# Fitting an antibody to a helical surface of an LprI-domain protein

A surface that mixes charged side chains with hydrophobic ones poses a chemical problem: a binder must cover the nonpolar patches without stranding charges away from water. Here that surface lay on the helices of a lysozyme inhibitor LprI N-terminal domain-containing protein from Pseudoalteromonadaceae, and the binder was an antibody Fv. All structures and outcomes were computed from models of the interface, not measured.

Target sequence: MIKNNSLTLLCALILLFTENALSMDDCILDDKATTNEAKKYIQCLDRNIANLKRTQKTWINKLNLDLEKIQEDTGNTQLLPIFTRSLTSHTRFLEDSCRWRYLQKMPNATQAAIVYKRCEILLLDQYIATLKQPL

Starting antibody: VH: QVQLVQSGAEVKKPGSSVKVSCKASGGEFFLYTFHWVRQAPGQGLEWMGEINILYDTTDYNQRFKGRVTITADESTSTAYMELSSLRSEDTAVYYCARGPSFPPFPAFMIWGQGTLVTVSS VL: DIVMTQTPLSLSVTPGQPASISCRSSQSLGEYYFALNLHWYLQKPGQSPQLLIYEISERASGVPDRFSGSGSGTDFTLKISRVEAEDVGVYYCMQISEDILTFGQGTKLEIK

This is the structural model for those sequences.
């Protein structure tokens, strides 16, 4: 094994992780943003949310197939129902966790929308990380 | 306090068009989706369509088959609904309603006062 | 397209007695993410519709606790534990799916 391969391998692994994930934009909003800049920022957050939701769906579909096989092989009939319940529980947690952050910014509707979307991105990213854990 | 104020009642002849306005006071106009809902006398509520202000995208109830056009003017914070080729059965109260587009919060949906449109010969 | 079916379409109730209104969707509605859930409106005579219950069971601001909502999947229920004279009007279930609002036919509540 070549002595400099560990740095090359680390860079390749970093690139593979970035290439295997959907592209995420760096969304930036300045403190003195205009209304049009706020619109573009929110649209940027929405693109990131859409990408995360597609990634989440892909991993859920993969896990459904893998867990169905394991349930069939082992006879553990509670496996898929409990996995499905984890999806429902996360969706509820996400909505409630982000909803109170939205409400605490009102009546500033722009900031309320922004904090909700940032919260949504964080919780989607966290849930996807749990889905990616090896079985 | 956010309010939706609609234009006044109209009397129209069959075959003509009507354009109803819905002016929003307060709040950030572009953060909302505006819906149009009508109610014929003694009848239920019928969704006509919507406009998402931020994306300037519309969706229409196919029952109206292209007779409805929904637009918005951000500079005046006003949504519009135009119904063409009017028939007597289009006599109804026309409501606008708005709610946050992202996230959708039905608890924050508010309604205009309604606009009576009467279509008669 | 989702169809919302209410029963009964008319309800006559003695004051102080309970009332129950059913709403059935043609497709299963999501349990969470309230854009896909079921909501209830009350339209009092001569007024615009007013939100009564949102997200199946949450009372809107100012709604008395005698109103309750329940259900899941395709079947939803609005209950009034003790009907009062001020409850007269038409009750609508409503759902939002893919930015489309769909209403039930309405249930007219009257006092006997």
């Amino acid at each position: 094994m070549i002595k400099n391969n560990s740095l090359t391998l680390l860079c390749a692994l970093i690139l593979l992780f970035t290439e295997n994930a959907l592209s995420m934009d760096d969304c930036i909003l300045d403190d003195k943003a205009t209304t049009n800049e706020a619109k573009k920022y929110i649209q940027c957050l929405d693109r990131n949310i859409a990408n995360l939701k597609r990634t989440q769906k892909t991993w859920i579909n993969k896990l459904n197939l893998d867990l169905e096989k394991i349930q069939e092989d082992t006879g553990n009939t509670q496996l898929l129902p409990i996995f499905t319940r984890s999806l429902t529980s996360h969706t509820r947690f996400l909505e409630d966790s982000c909803r109170w952050r939205y409400l605490q910014k009102m009546p500033n509707a722009t900031q309320a929308a922004i904090v909700y979307k940032r919260c949504e991105i964080l919780l989607l990213d966290q849930y996807i990380a749990t889905l990616k854990q090896p079985l | 306090q956010v309010q939706l104020v609609q234009s006044g009642a109209e009397v129209k002849k069959p075959g003509s068009s009507v354009k109803v306005s819905c002016k929003a006071s307060g709040g950030e106009f572009f953060l909302y989706t505006f819906h149009w809902v009508r109610q014929a006398p003694g009848q239920g509520l019928e969704w006509m369509g919507e406009i998402n202000i931020l994306y300037d995208t519309t969706d229409y109830n196919q029952r109206f088959k292209g007779r409805v056009t929904i637009t918005a003017d951000e500079s005046t914070s006003t949504a519009y609904m135009e119904l063409s080729s009017l028939r007597s059965e289009d006599t109804a109260v026309y409501y606008c309603a708005r709610g946050p587009s992202f996230p959708p919060f039905p608890a924050f949906m508010i309604w205009g006062q309604g606009t009576l449109v009467t279509v008669s010969s | 397209d989702i169809v919302m079916t209410q029963t009964p379409l008319s309800l006559s109730v003695t004051p102080g007695q309970p009332a129950s209104i059913s709403c059935r969707s043609s497709q299963s509605l999501g349990e969470y993410y309230f854009a896909l859930n079921l909501h209830w409106y009350l339209q009092k005579p001569g007024q615009s519709p007013q939100l009564l219950i949102y997200e199946i069971s949450e009372r809107a601001s100012g709604v008395p606790d005698r109103f309750s909502g329940s259900g899941s999947g395709t079947d939803f229920t609005l209950k009034i534990s003790r009907v009062e004279a001020e409850d007269v009007g038409v009750y609508y279930c409503m759902q939002i799916s893919e930015d489309i609002l769909t209403f039930g036919q309405g249930t007219k509540l009257e006092i006997k």

Numbering runs sequentially along each chain. At the start, heavy-chain Phe30, Leu54, Tyr55 and Glu74 met the target between Thr35 and Asp46, while heavy-chain Leu31 lay against target Ala109 and Thr110. The CDR-H3 loop covered the region around target Tyr102, and light-chain Glu55 formed a salt bridge with target Arg99.

## 1. Heavy-chain Phe30 to Thr

Mutating heavy-chain Phe30 to Thr caused a large predicted loss. The CDR-H1 ring had rested against target Thr35, Lys39 and Ile42, and without it the antibody could not be placed reliably. Threonine was probably too small and polar to cover that patch.

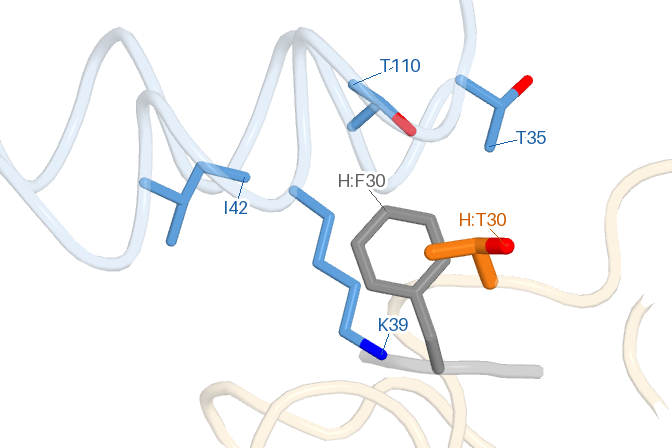
Heavy-chain Phe30 to Thr, with the old side chain gray, the new one orange, and target Thr35, Lys39, Ile42 and Thr110 blue. In every panel, a dashed line is a polar contact in that particular model; only those that persist from model to model count as bonds in the text.

## 2. Heavy-chain Pro103 to Arg

Changing heavy-chain Pro103 to Arg left predicted affinity about the same, so the starting design stayed. This CDR-H3 proline had contacted target Tyr102 and Tyr116, whereas arginine only grazed the latter. The proline's packing therefore seemed dispensable.

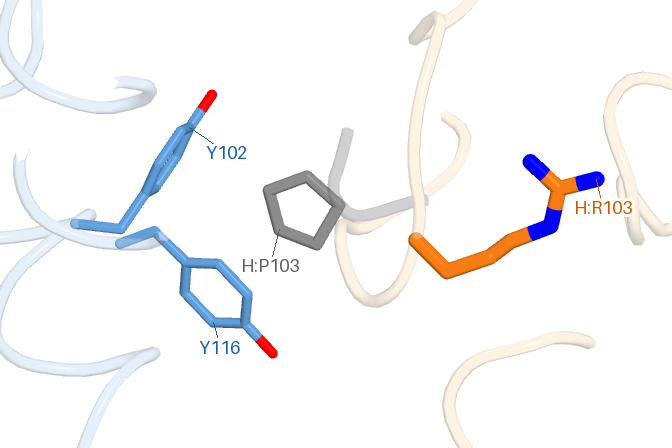
Heavy-chain Pro103 to Arg beside target Tyr102 and Tyr116.

## 3. Light-chain Phe34 to Gln

Light-chain Phe34 to Gln gave a predicted gain, making this candidate the best design so far. The CDR-L1 phenylalanine had only brushed target Glu95, and glutamine made no lasting contact. A polar group may have suited this peripheral position, but the contacts did not explain the gain.

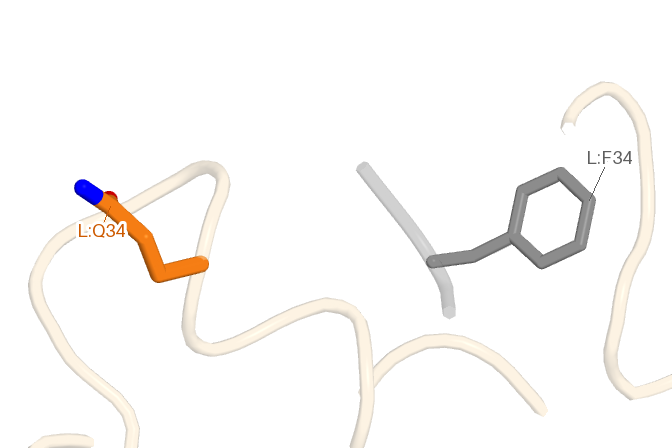
Light-chain Phe34 to Gln, with the old binder laid onto the new pose and no target residue close enough to draw.

## 4. Heavy-chain Leu54 to Lys

The candidate carrying heavy-chain Leu54 to Lys scored far below the best design so far. In CDR-H2, leucine had lain against target Lys39 and Gln43. Lysine kept a backbone hydrogen bond to target Gln43, leaned on Ile42 and formed a salt bridge with Asp46, but also approached the target's positive Lys117. Lost packing and repulsion plausibly outweighed the new ion pair.

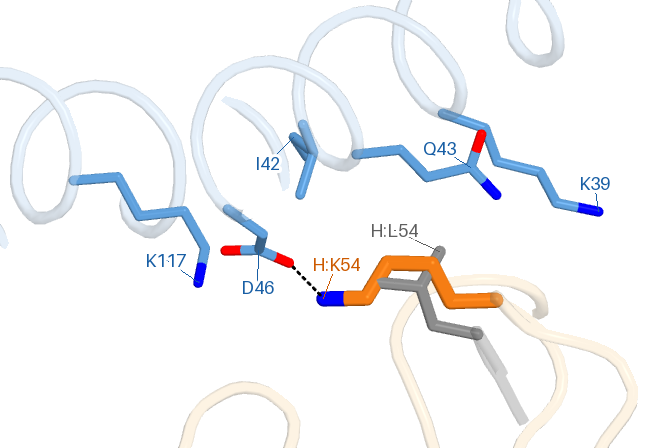
Heavy-chain Leu54 to Lys among target Lys39, Ile42, Gln43, Asp46 and Lys117.

## 5. Heavy-chain Leu31 to Phe

Predicted affinity decreased with heavy-chain Leu31 to Phe. The ring kept leucine's contacts with target Ala109 and Thr110 and also reached Ala38 and Ile42. However, the pose shifted: despite new contacts elsewhere, heavy-chain Phe30 left target Ile42, and heavy-chain Leu54 left target Lys39 and Gln43. Extra bulk in CDR-H1 apparently displaced well-seated neighbours.

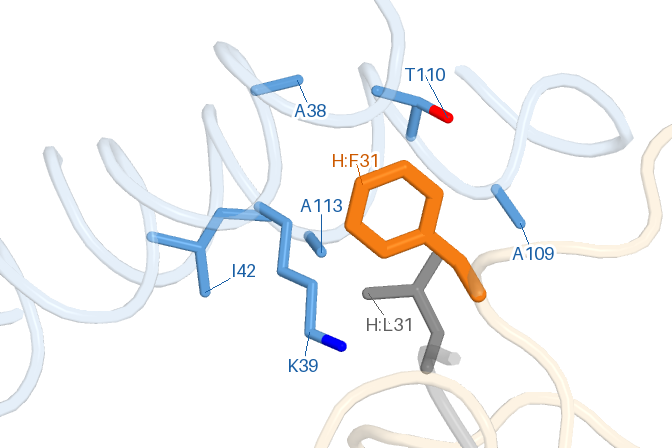
Heavy-chain Leu31 to Phe near target Ala38, Ile42, Ala109 and Thr110.

## 6. Light-chain Ala35 to Pro

With light-chain Ala35 to Pro, predicted affinity increased, and the mutation joined light-chain Gln34 in the best design so far. Alanine had made no stable contact, while proline lightly touched target Thr91. Elsewhere, heavy-chain Tyr55 settled against target Asp46, heavy-chain Phe105 left target Tyr102, and light-chain Glu55 neared the like-charged target Glu95. Given these mixed changes, proline may have helped by restricting the CDR-L1 backbone.

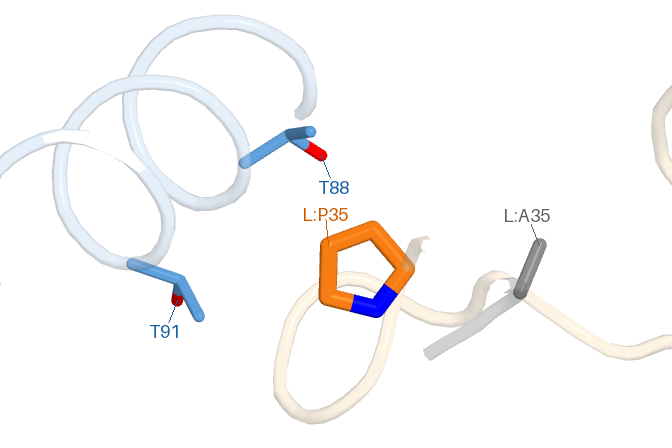
Light-chain Ala35 to Pro near target Thr88 and Thr91, with the old binder laid onto the new pose.

## 7. Heavy-chain Leu54 to Phe

Heavy-chain Leu54 to Phe produced a predicted loss. Phenylalanine still covered target Lys39 and Gln43, adding contact with Ile42 and a backbone hydrogen bond to Lys39. Yet heavy-chain Tyr55 came away from target Gln43, and heavy-chain Glu74, in the framework, lost its salt bridge to target Lys39. The ring seemed to gain its contacts at their expense.

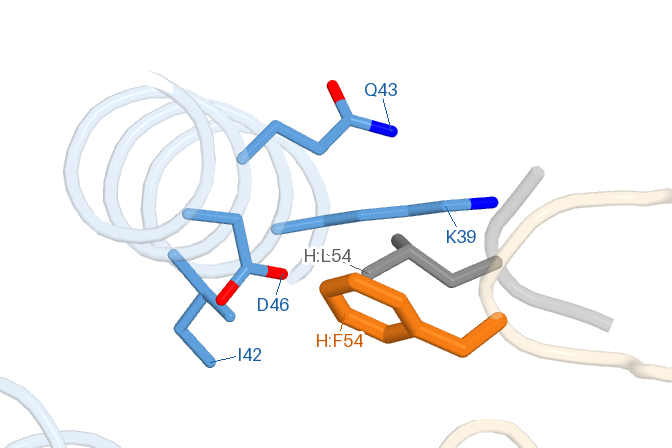
Heavy-chain Leu54 to Phe with target Lys39, Ile42, Gln43 and Asp46.

## 8. Heavy-chain Phe105 to Arg

Predicted affinity was lower after mutating heavy-chain Phe105 to Arg. The CDR-H3 ring had rested on target Arg99 and Leu103. Arginine gave up that packing and brought a positive charge near target Arg99, probably turning a favourable contact into a repulsive one.

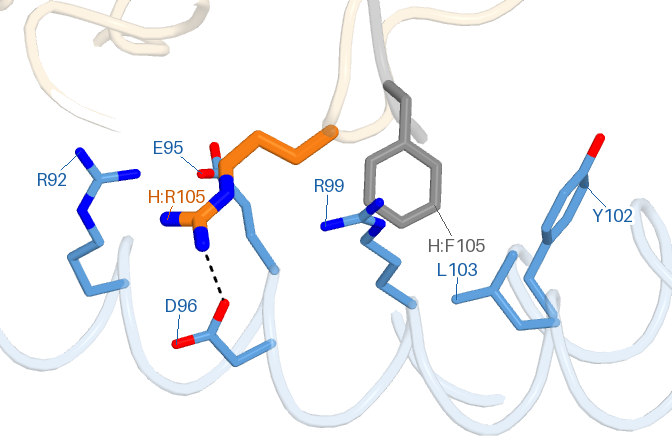
Heavy-chain Phe105 to Arg near target Glu95, Arg99, Tyr102 and Leu103.

## 9. Heavy-chain Ser101 to Gly

Heavy-chain Ser101 to Gly made no appreciable difference to predicted affinity and was not kept. Neither residue held a steady contact from this CDR-H3 position. Heavy-chain Phe105 regained target Tyr102 while heavy-chain Tyr55 lost its packing against target Asp46, changes that may have cancelled.

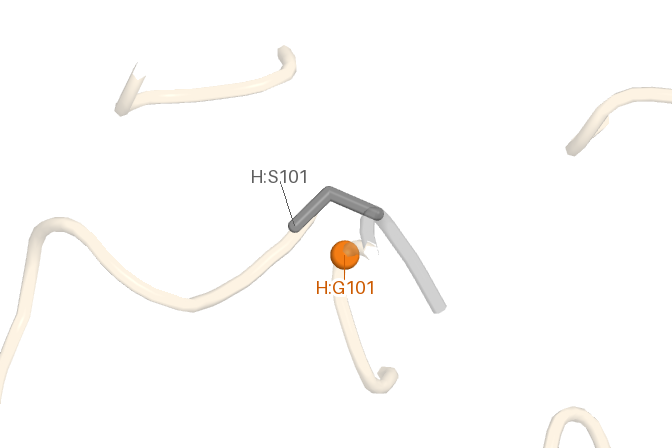
Heavy-chain Ser101 to Gly, with no target residue near enough to draw.

## 10. Heavy-chain Leu54 to Tyr

Mutating heavy-chain Leu54 to Tyr brought a large predicted loss. Tyrosine abandoned leucine's contact with target Lys39 and lay along Ile42, Gln43 and Asp46, hydrogen bonding to that aspartate and the nearby target backbone. Heavy-chain Tyr55 lost its hold on target Gln43 and Asp46 and bonded to target Lys117 instead. As with phenylalanine, an aromatic ring here appeared to dislodge its neighbour.

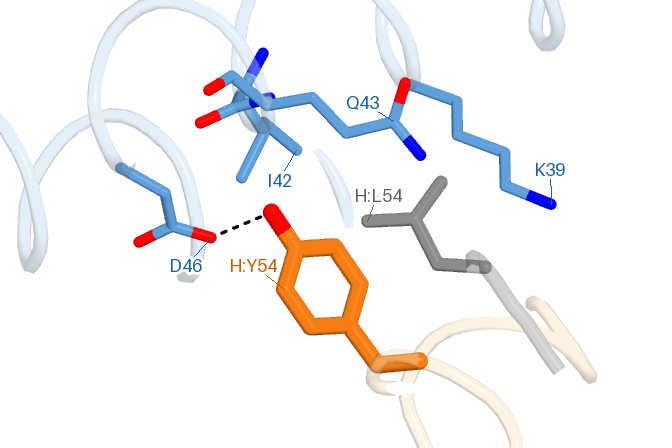
Heavy-chain Leu54 to Tyr with target Lys39, Ile42, Gln43 and Asp46.

## 11. Heavy-chain Tyr32 to Trp

The candidate with heavy-chain Tyr32 to Trp scored about level with the best design so far and was set aside. Tryptophan turned a glancing CDR-H1 contact with target Ala109 into fuller packing, and heavy-chain Phe105 regained target Tyr102. The larger ring apparently fitted without offering any net benefit.

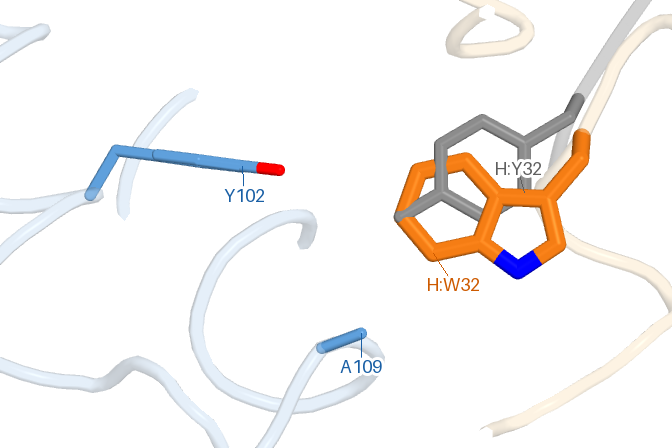
Heavy-chain Tyr32 to Trp beside target Tyr102 and Ala109.

## 12. Heavy-chain Leu31 to Asp

With heavy-chain Leu31 to Asp, predicted affinity decreased sharply. Leucine had sat against target Ala109, whereas aspartate only skimmed that residue and target Ala113. Alanine's methyl group cannot replace the water around a carboxylate. Together with the phenylalanine result, this suggested a need for a nonpolar side chain of moderate size.

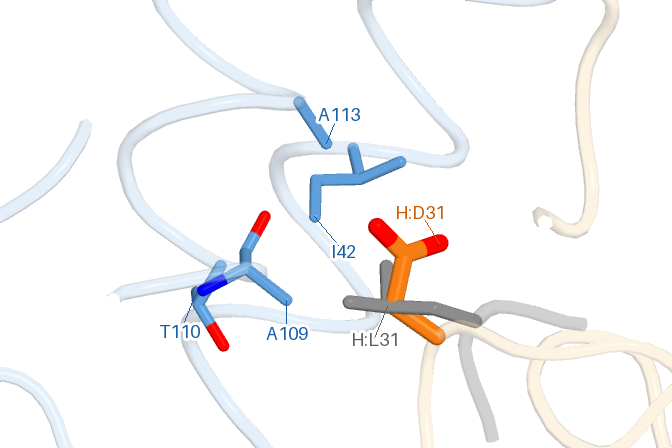
Heavy-chain Leu31 to Asp near target Ile42, Ala109, Thr110 and Ala113.

## 13. Light-chain Glu58 to Asp

Shortening light-chain Glu58 to Asp left predicted affinity essentially unchanged, and glutamate was retained. This CDR-L2 residue had just reached target Arg92, while aspartate made no persistent contact. So marginal an interaction had probably contributed little.

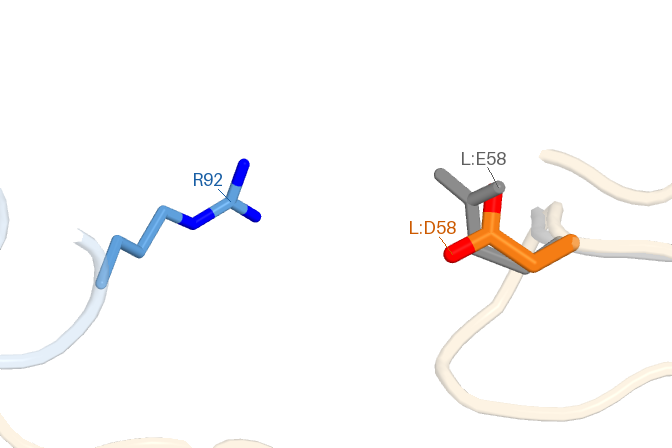
Light-chain Glu58 to Asp beside target Arg92.

## 14. Heavy-chain Leu54 to Asp

Heavy-chain Leu54 to Asp scored below the best design so far. Packing against target Lys39 and Gln43 disappeared, and the new carboxylate sat near target Asp46, where repulsion was likely. With both charges and both rings faring worse, leucine's size and neutrality seemed to be what suited this position.

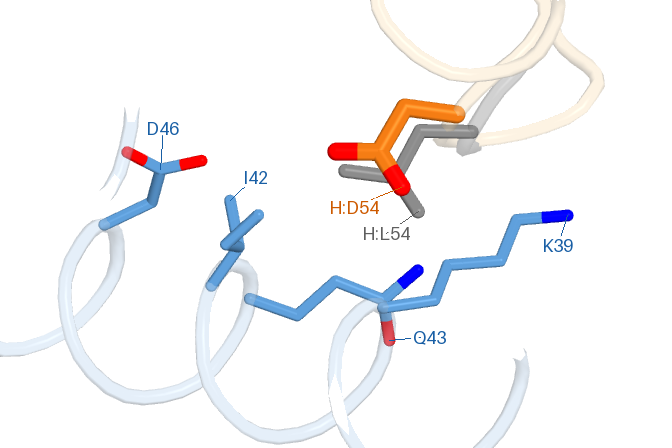
Heavy-chain Leu54 to Asp with target Lys39, Ile42, Gln43 and Asp46.

## 15. Light-chain Tyr33 to Glu

Light-chain Tyr33 to Glu yielded a predicted gain and entered the best design so far. Tyrosine had lain against target Ile60, whereas glutamate made only faint contact with target Lys57 and Thr91. Light-chain Pro35 gained packing against target Arg92, although heavy-chain Tyr55 lost its packing against target Asp46. Attraction to the target lysine or a better-seated CDR-L1 may have helped, but no salt bridge appeared.

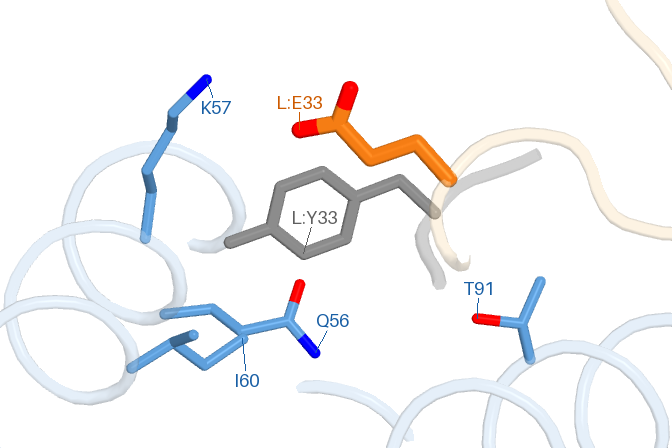
Light-chain Tyr33 to Glu near target Gln56, Lys57, Ile60 and Thr91.

## 16. Heavy-chain Pro103 to Asp

After heavy-chain Pro103 to Asp, predicted affinity was far lower. Proline had only grazed target Tyr116, yet with aspartate the complex could not be modelled with confidence. Because arginine had been tolerated, the trouble may have been aspartate's short, acidic side chain, though there were no reliable contacts to confirm this.

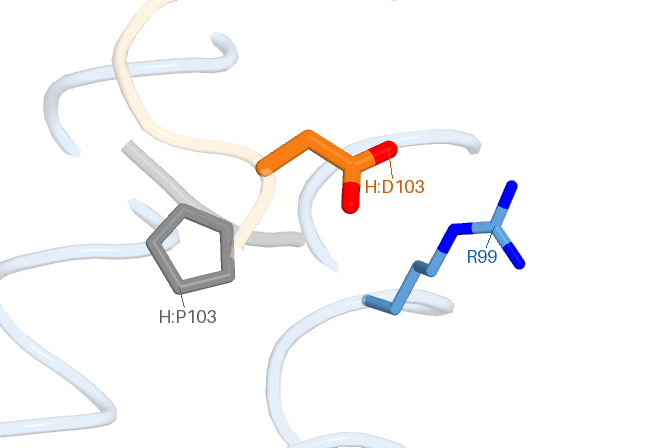
Heavy-chain Pro103 to Asp with target Arg99.

## What the target wants from a binder

The best design overall combined light-chain Tyr33 to Glu, Phe34 to Gln and Ala35 to Pro, and its predicted affinity was far higher than at the start.

Final antibody: VH: QVQLVQSGAEVKKPGSSVKVSCKASGGEFFLYTFHWVRQAPGQGLEWMGEINILYDTTDYNQRFKGRVTITADESTSTAYMELSSLRSEDTAVYYCARGPSFPPFPAFMIWGQGTLVTVSS VL: DIVMTQTPLSLSVTPGQPASISCRSSQSLGEYEQPLNLHWYLQKPGQSPQLLIYEISERASGVPDRFSGSGSGTDFTLKISRVEAEDVGVYYCMQISEDILTFGQGTKLEIK

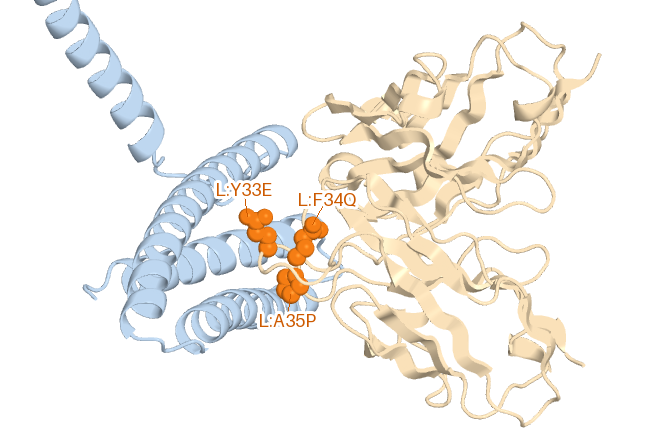
The final complex, with the target pale blue, the binder pale orange and the mutated side chains as orange spheres.

In this confidently modelled complex, the unchanged heavy chain carried much of the interface. The predictions favoured an aromatic ring at heavy-chain position 30 against target Thr35, Lys39 and Ile42, and another at heavy-chain position 105 against target Arg99 and Leu103. They favoured medium-sized, nonpolar leucines at heavy-chain positions 31 and 54, the latter leaving heavy-chain Tyr55 free to hydrogen bond with target Asp46. Heavy-chain Phe102 and Pro104 covered target Tyr102 and Tyr116, although neither was varied.

In the light chain, the predictions favoured an acidic residue at position 33, a polar one at 34 and proline at 35. In that loop, light-chain Tyr32 met target Ile60 and Leu87, and the proline rested on target Thr88, Thr91 and Arg92.

The predictions disfavoured aspartate at heavy-chain positions 31 and 103, either charge at heavy-chain 54, and arginine facing target Arg99 from heavy-chain 105. They also disfavoured aromatic rings in place of those leucines, where added contacts came with the loss of a neighbour's.